# Mutating an antibody Fv against PurS

The surface this antibody covers consists of a highly charged helix, a short loop with exposed proline and valine, and a strand carrying arginines and aromatic residues. It belongs to PurS, a phosphoribosylformylglycinamidine synthase subunit from Nitrososphaerota.

Target sequence: MPTYEALIEVWLKDGIVDAEGRSVTEALQDIGYPIKDTRVGKVYRIILEAGSPQEAERLVDEICRRLLVNPVKDRYTFRVEER

Starting Fv: VH: DVQLQESGPSLVKPSQTLSLTCSVTGDSITRDFWSWIRKFPGNRLEYMGYVSFTGLSDYNPSLKSRISITRDTSKNQYYLDLNSVTTEDTATYYCANRQDLYWGQGTLVTVSA VL: DIVLTQSPATLSVTPGNSVSLSCRASQSIEMFLHWYQQKSHESPRLLIKYASVRASGIPSRFRGRGRGTRFRLSINSVETEDFGMYFCQQDLYYPLTFGGGTKLEIK

Co-folded model of the target and the binder:
């Protein structure tokens, strides 16, 4: 079966308070930088086997929804490339 | 807020291609899955398929190879083409996104000679 | 495909009483179940997402519960505006699927 590499980005949805981002902004302001906002995201790199690009995207989407992402609070995107 | 608006003809003749446009504002179509869903007379809902944020599309097997869902990122629009329609394709067609669960207003398409 | 079975098909109720609608999945969909209301000639209105989270602007008399294969939508003290069709939808496995609906009607 073909091997795919998925690169997945996970971010808090707009309107959800990003406490880590807020702390980073405050810390950067404390050391003198004119920061207005900071948001923190996660990136996952996953290697998987699938029979087609569509199957790979479906598997990656399931992985995101079932484990990597809180769908109430997060948004995600990904790209999938055959290796 | 994301808004979705369907547009296209309300009447299509049998054997022709049904073509619809969904115009999206308030978000980029490169950031979600964008779906077509239809409601038949009698209130049965059918998920037709999607185009993802990578540009790949996938379809409900029940529509076999008659369906095509595509997008134009420069216009922030995505499209439905349903080939070889029959009167059984008469339905209200909706566009929707996946992660926020927003739906368009819907457009009734009647397939009639 | 995941089959969603809604019951009952029709539910007659006097305004002010409470009701519970059922949606059963043919296999586990965890909490990936959404509830919609659809009145005649209108677009579906999202009520509950992810089994239990009310959508923005939805009154607290609507409550969702469930996980896995069994889900319920409760409506406390039904109001006249609540009559119409109710659909469940799963969004974990493709193709995404809908239940056949429950018609809530005045008794």
């Amino acid at each position: 079966m073909p091997t795919y590499e998925a690169l997945i980005e996970v971010w808090l949805k707009d309107g959800i308070v990003d406490a880590e981002g807020r702390s980073v902004t405050e810390a950067l302001q404390d050391i003198g930088y004119p920061i207005k906002d900071t948001r923190v995201g996660k990136v996952y790199r996953i290697i998987l086997e699938a029979g087609s690009p569509q199957e790979a995207e479906r598997l990656v989407d399931e992985i995101c929804r079932r484990l990597l992402v809180n769908p109430v609070k997060d948004r995600y995107t990904f790209r999938v490339e055959e290796r | 807020d994301v808004q979705l608006q369907e547009s296209g003809p309300s009447l299509v003749k049998p054997s022709q291609t049904l073509s619809l446009t969904c115009s999206v504002t308030g978000d980029s179509i490169t950031r979600d899955f964008w779906s077509w869903i239809r409601k038949f007379p009698g209130n049965r809902l059918e998920y037709m398929g999607y185009v993802s944020f990578t540009g790949l599309s996938d379809y409900n097997p029940s529509l076999k190879s008659r369906i095509s869902i595509t997008r134009d990122t420069s216009k922030n629009q995505y499209y439905l083409d349903l080939n070889s329609v029959t009167t059984e394709d008469t339905a209200t067609y909706y566009c929707a996104n996946r992660q926020d669960l927003y739906w368009g207003q819907g457009t009734l398409v009647t397939v009639s000679a | 495909d995941i089959v969603l079975t809604q019951s009952p098909a029709t539910l007659s109720v006097t305004p002010g009483n409470s009701v519970s609608l059922s949606c059963r999945a043919s296999q586990s969909i965890e909490m990936f179940l959404h509830w919609y209301q659809q009145k005649s000639h209108e677009s579906p209105r999202l009520l509950i997402k992810y089994a239990s989270v009310r959508a923005s602007g939805i009154p607290s008399r609507f409550r969702g519960r469930g996980r896995g294969t069994r889900f319920r939508l409760s409506i406390n003290s039904v109001e006249t505006e609540d009559f119409g069709m109710y659909f469940c939808q799963q969004d974990l496995y493709y193709p995404l699927t809908f239940g056949g609906g429950t018609k809530l009607e005045i008794k």

Every structure and binding outcome here comes from a prediction, and none is measured. Numbering is sequential along each chain, with no antibody scheme applied. Antibody residues are marked VH or VL, and unmarked residues belong to PurS.

Initially, VH covers the strand and the early helix, while VL covers the helix end and the loop. Each round is compared with the parent sequence, meaning the best design so far.

## VH along the strand and helix

Round 1 makes VH D32P+F53M, and predicted binding is sharply reduced. VH F53 lies against Y76, T77 and F78, whereas methionine meets F78 and R79. The proline trades a faint R75 contact for packing on F78, and the backbone hydrogen bond from VH R31 to R75 disappears. New hydrogen bonds to Q54 and R58 apparently do not compensate, though neither mutation can be blamed alone.

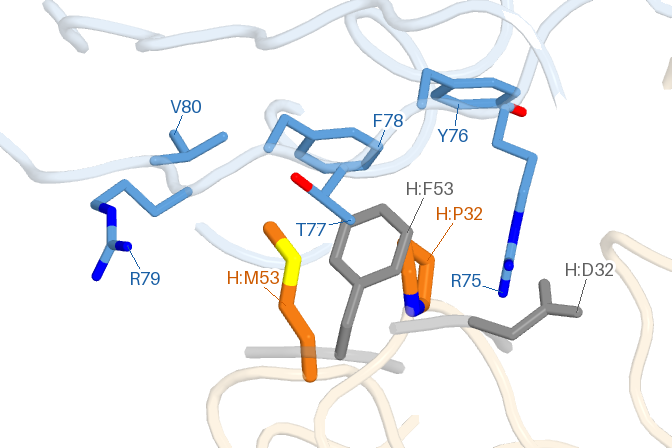
VH D32P+F53M beside PurS R75 to V80, with old side chains in gray, new ones in orange and target residues in blue. Dashes in these pictures mark polar contacts in a single prediction; the description keeps to bonds found in a majority of the models.

In round 2, VH Y50W+R98S has a strongly negative predicted effect. Tryptophan only grazes the helix, much as tyrosine does. Serine gives up both the salt bridge from VH R98 to D61 and its packing against R65. That loss is the likelier cause, even though it also removes a positive charge close to R65.

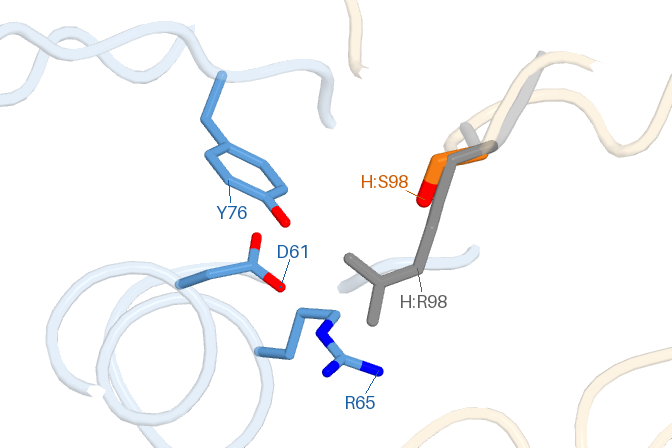
VH R98S with PurS D61, R65 and Y76.

## VL at the loop and helix end

With VL V53T in round 3, predicted binding is essentially unchanged. Valine rests against V72, while the similarly sized but more polar threonine only brushes it, suggesting that this contact contributes little. The parent sequence keeps valine.

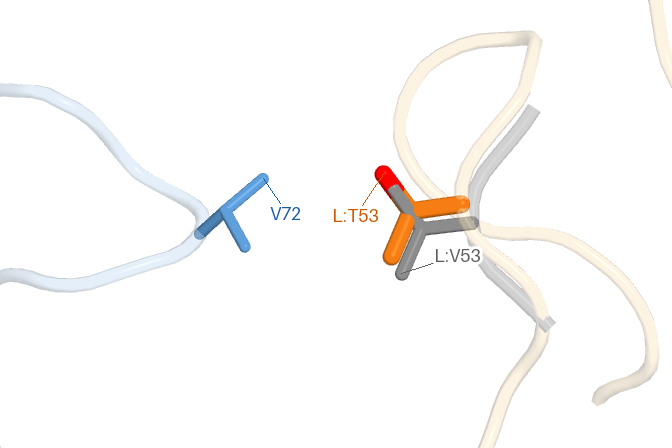
VL V53T next to PurS V72.

Round 4 tries VL D91W, which greatly reduces predicted binding. The aspartate forms a salt bridge with R65, an interaction a bulky, neutral indole cannot reproduce. The variant cannot be placed reliably, so its new contacts are unknown.

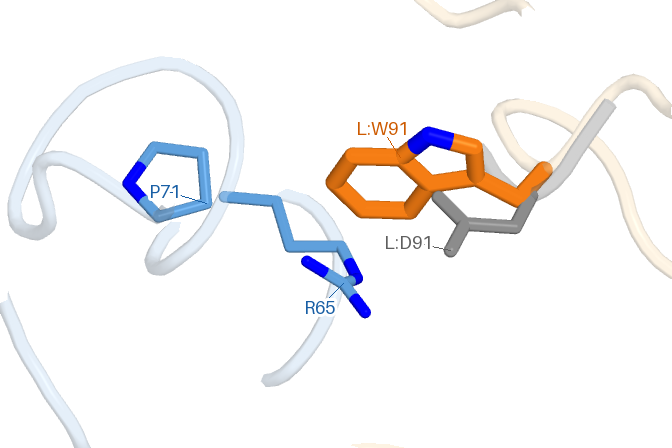
VL D91W overlaid on the parent's pose, near PurS R65 and P71.

Round 5 tests VL D91Y, and the predicted effect is again strongly negative. Tyrosine offers a hydroxyl but no charge to pair with R65, and no dependable binding arrangement emerges. Lost charge, added bulk or both could be responsible.

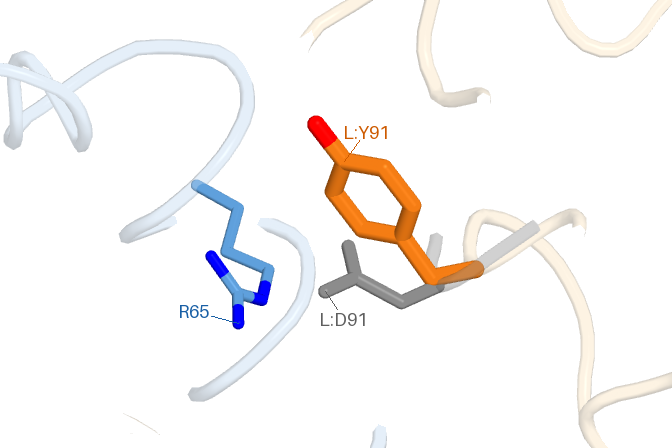
VL D91Y superimposed on the parent's pose beside PurS R65.

## CDR-H1 beside the strand

Round 6 introduces VH D32V, and predicted binding is reduced. The aspartate only skims R75, and valine has no persistent target contact. However, the VH D27 salt bridge to R75 is lost, along with backbone hydrogen bonds from VH R31 to R75 and VH Q99 to K13. The aspartate may therefore help organize the surrounding loops.

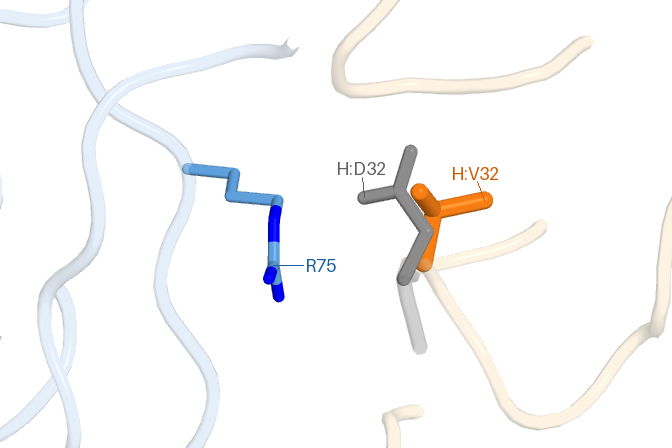
VH D32V near PurS R75.

VH T30H, in round 7, leaves predicted binding about the same. Threonine makes a glancing contact with T77 and histidine finds no steady partner, so there seems little to lose. The starting Fv remains the parent sequence.

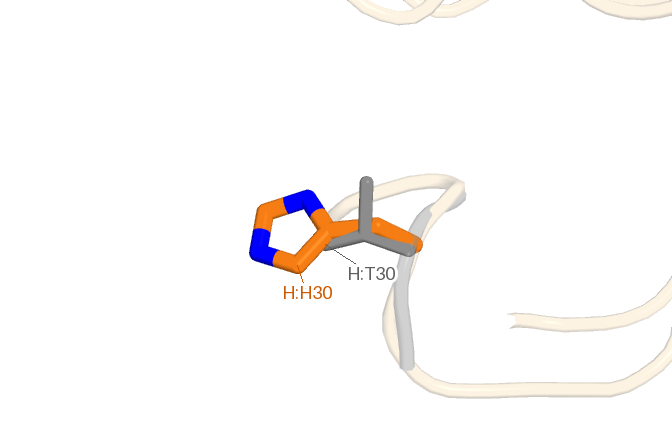
VH T30H, with no PurS residue close enough to be drawn.

## Both chains along the helix

Round 8 combines VH Y50K+Y59F, and predicted binding is improved. Where VH Y50 hardly reaches R58, lysine forms a salt bridge with E57. VH position 59 has no steady target contact before or after. Nearby, VH F33 takes over packing on Y76 from VH F53, and VH L56 gains contact with Q54.

The new charge pair is a plausible explanation, but neither mutation is tested alone. Both enter the parent sequence.

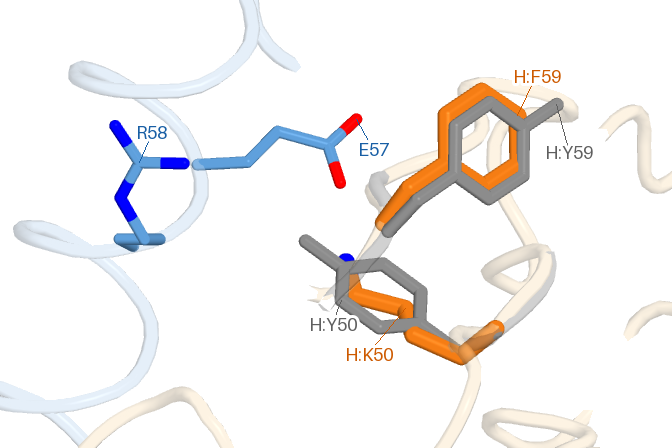
VH Y50K+Y59F with PurS E57 and R58.

For VL F32Y in round 9, the predicted effect is positive. The ring keeps its packing against R65 and P71, and tyrosine adds a hydrogen bond to the R65 backbone. The benefit probably comes from gaining a polar contact without giving up the aromatic fit. VH T54 also picks up packing on R79. This mutation is carried forward.

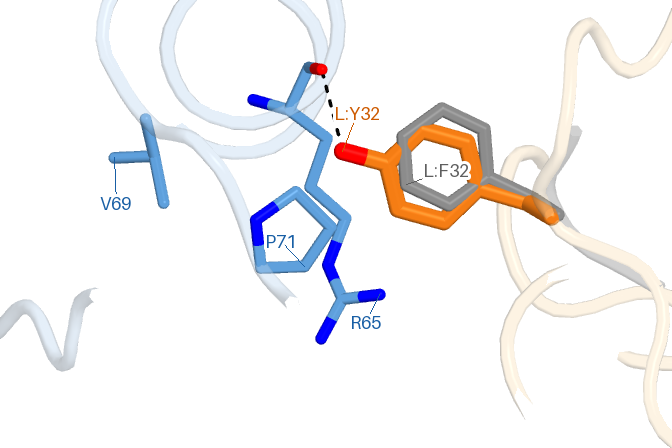
VL F32Y among PurS R65, V69 and P71.

Round 10 pairs VH R31S+D58L, with a large reduction in predicted binding. In the parent, VH R31 only brushes R75, Y76 and T77, while VH D58 sits against Q54 and forms a salt bridge with R58. Leucine cannot keep that charge pair, making it the more obvious suspect. With two mutations and an uncertain placement, that remains an inference.

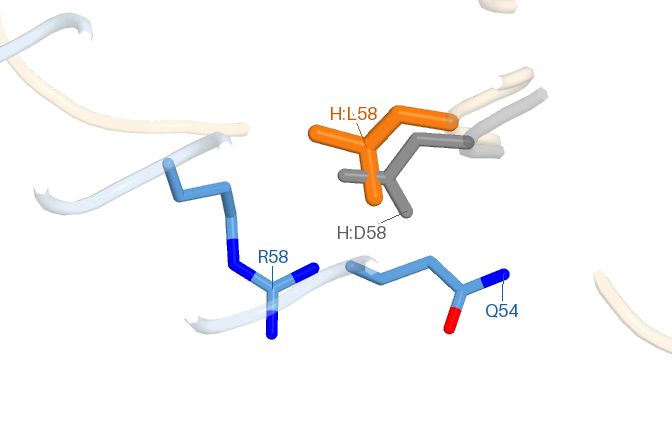
VH D58L overlaid on the parent's pose, with PurS Q54 and R58.

Round 11 makes VL D91F, and the predicted effect is strongly negative. In this parent, the aspartate holds R65 through both a salt bridge and a backbone hydrogen bond. Phenylalanine, like tryptophan and tyrosine, yields no trustworthy complex. All three suggest a preference for a small acid, without separating size from charge.

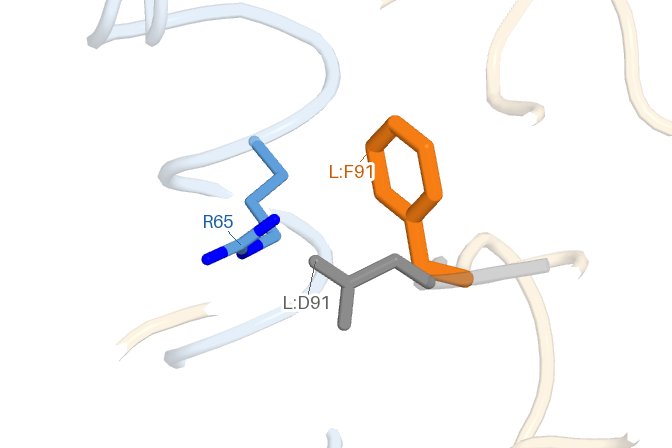
VL D91F superimposed on the parent's pose next to PurS R65.

## Across the strand and helix faces

After VH F53L+T54S in round 12, predicted binding is effectively unchanged. Leucine still packs against T77 and F78, and serine retains the hydrogen bond to E57. Losing the threonine's packing on E57 and R79, and that of VH L56 on Q54, appears to cost little. The parent sequence stays as it is.

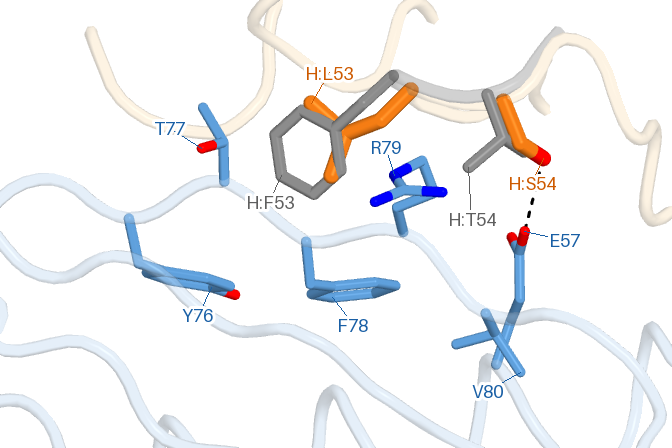
VH F53L+T54S with PurS E57 and Y76 to V80.

In round 13, VH D100N + VL E30T reduces predicted binding severely. Asparagine keeps only marginal contact with K13 and R75 in place of a salt bridge to R75, and threonine loses the bridge to R66. A further bridge in the parent, from VH D32 to R75, also disappears. Weaker charge complementarity probably explains the result, although each mutation's share is unknown.

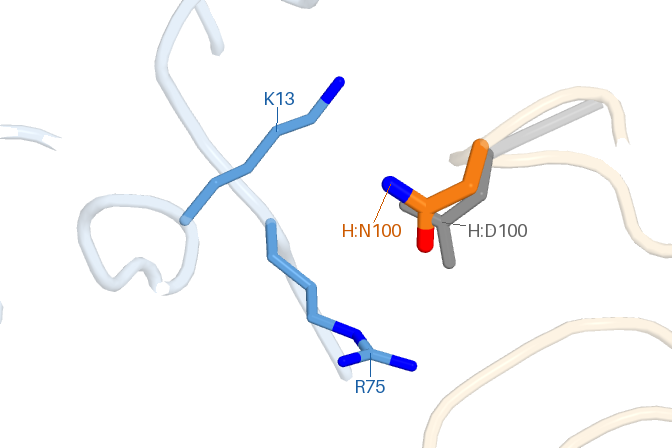
VH D100N near PurS K13 and R75.

Round 14 brings VH D27W+D58Y, whose predicted effect is negative. Tryptophan lies against R75, while tyrosine packs on Q54 and R58 and hydrogen bonds to E57. Both aspartates' salt bridges, to R75 and R58, are gone, and VH F33 loses contact with Y76. Taken together, the aromatic contacts seem a poor exchange for the charge pairs.

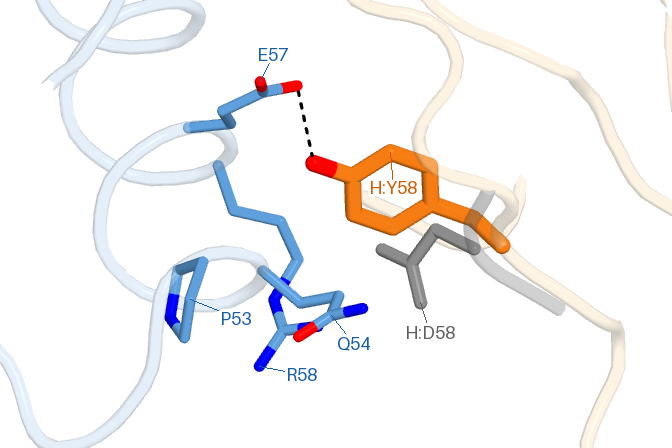
VH D58Y beside PurS P53, Q54, E57 and R58.

With VH D32R in round 15, predicted binding is greatly reduced. The parent's aspartate forms a salt bridge with R75, which arginine would be expected to repel, though the variant's placement is too uncertain to show this. A preference for aspartate here also fits the valine result and the proline-containing pair.

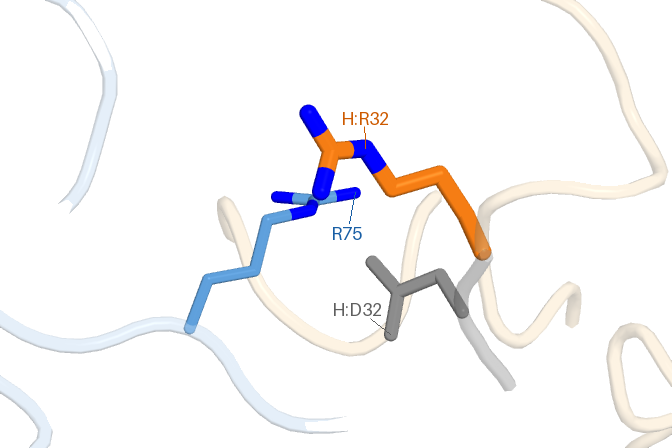
VH D32R overlaid on the parent's pose near PurS R75.

## The whole interface

The best design overall carries VH Y50K+Y59F and VL F32Y. Its predicted binding is improved over the start, and its interface is modelled with moderate confidence.

Final Fv: VH: DVQLQESGPSLVKPSQTLSLTCSVTGDSITRDFWSWIRKFPGNRLEYMGKVSFTGLSDFNPSLKSRISITRDTSKNQYYLDLNSVTTEDTATYYCANRQDLYWGQGTLVTVSA VL: DIVLTQSPATLSVTPGNSVSLSCRASQSIEMYLHWYQQKSHESPRLLIKYASVRASGIPSRFRGRGRGTRFRLSINSVETEDFGMYFCQQDLYYPLTFGGGTKLEIK

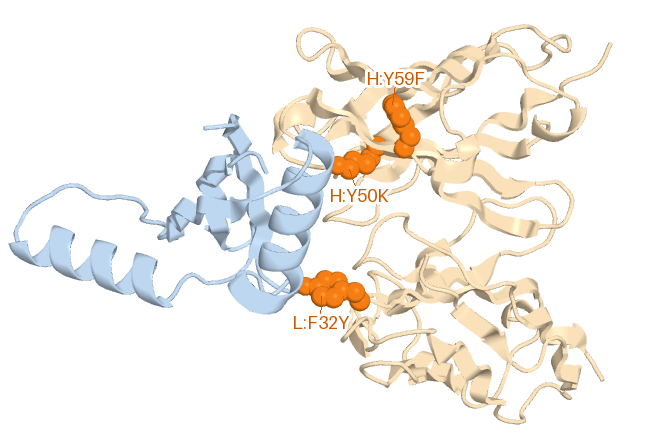
The final complex, with PurS in pale blue, the Fv in pale orange, and VH Y50K+Y59F and VL F32Y as orange spheres.

Above all, the predictions favor acidic side chains facing the target's arginines: VL D91 at R65, VL E30 at R66, VH D58 at R58, and VH D27, VH D32 and VH D100 around R75. Single mutations support this at VL D91 and VH D32, while the evidence elsewhere comes from pairs.

Opposite the helix's acids, they favor VH R98 at D61 and small hydroxyl side chains at VH positions 52 and 54 for E57. VH K50 is favored together with VH F59, although its salt bridge to E57 is not among the final model's steady contacts.

For packing, the preferred design places VH F33 and a hydrophobic VH residue 53 against the strand, with leucine tolerated there alongside VH T54S. VL M31 and VL Y50 cover P71, and tyrosine at VL position 32 combines packing with a hydrogen bond to the target's backbone. VH position 30 and VL position 53 each tolerate the one substitution tried. The predictions argue against stripping out charge pairs, putting an aromatic ring in place of VL D91, or reversing the charge of VH D32 beside R75.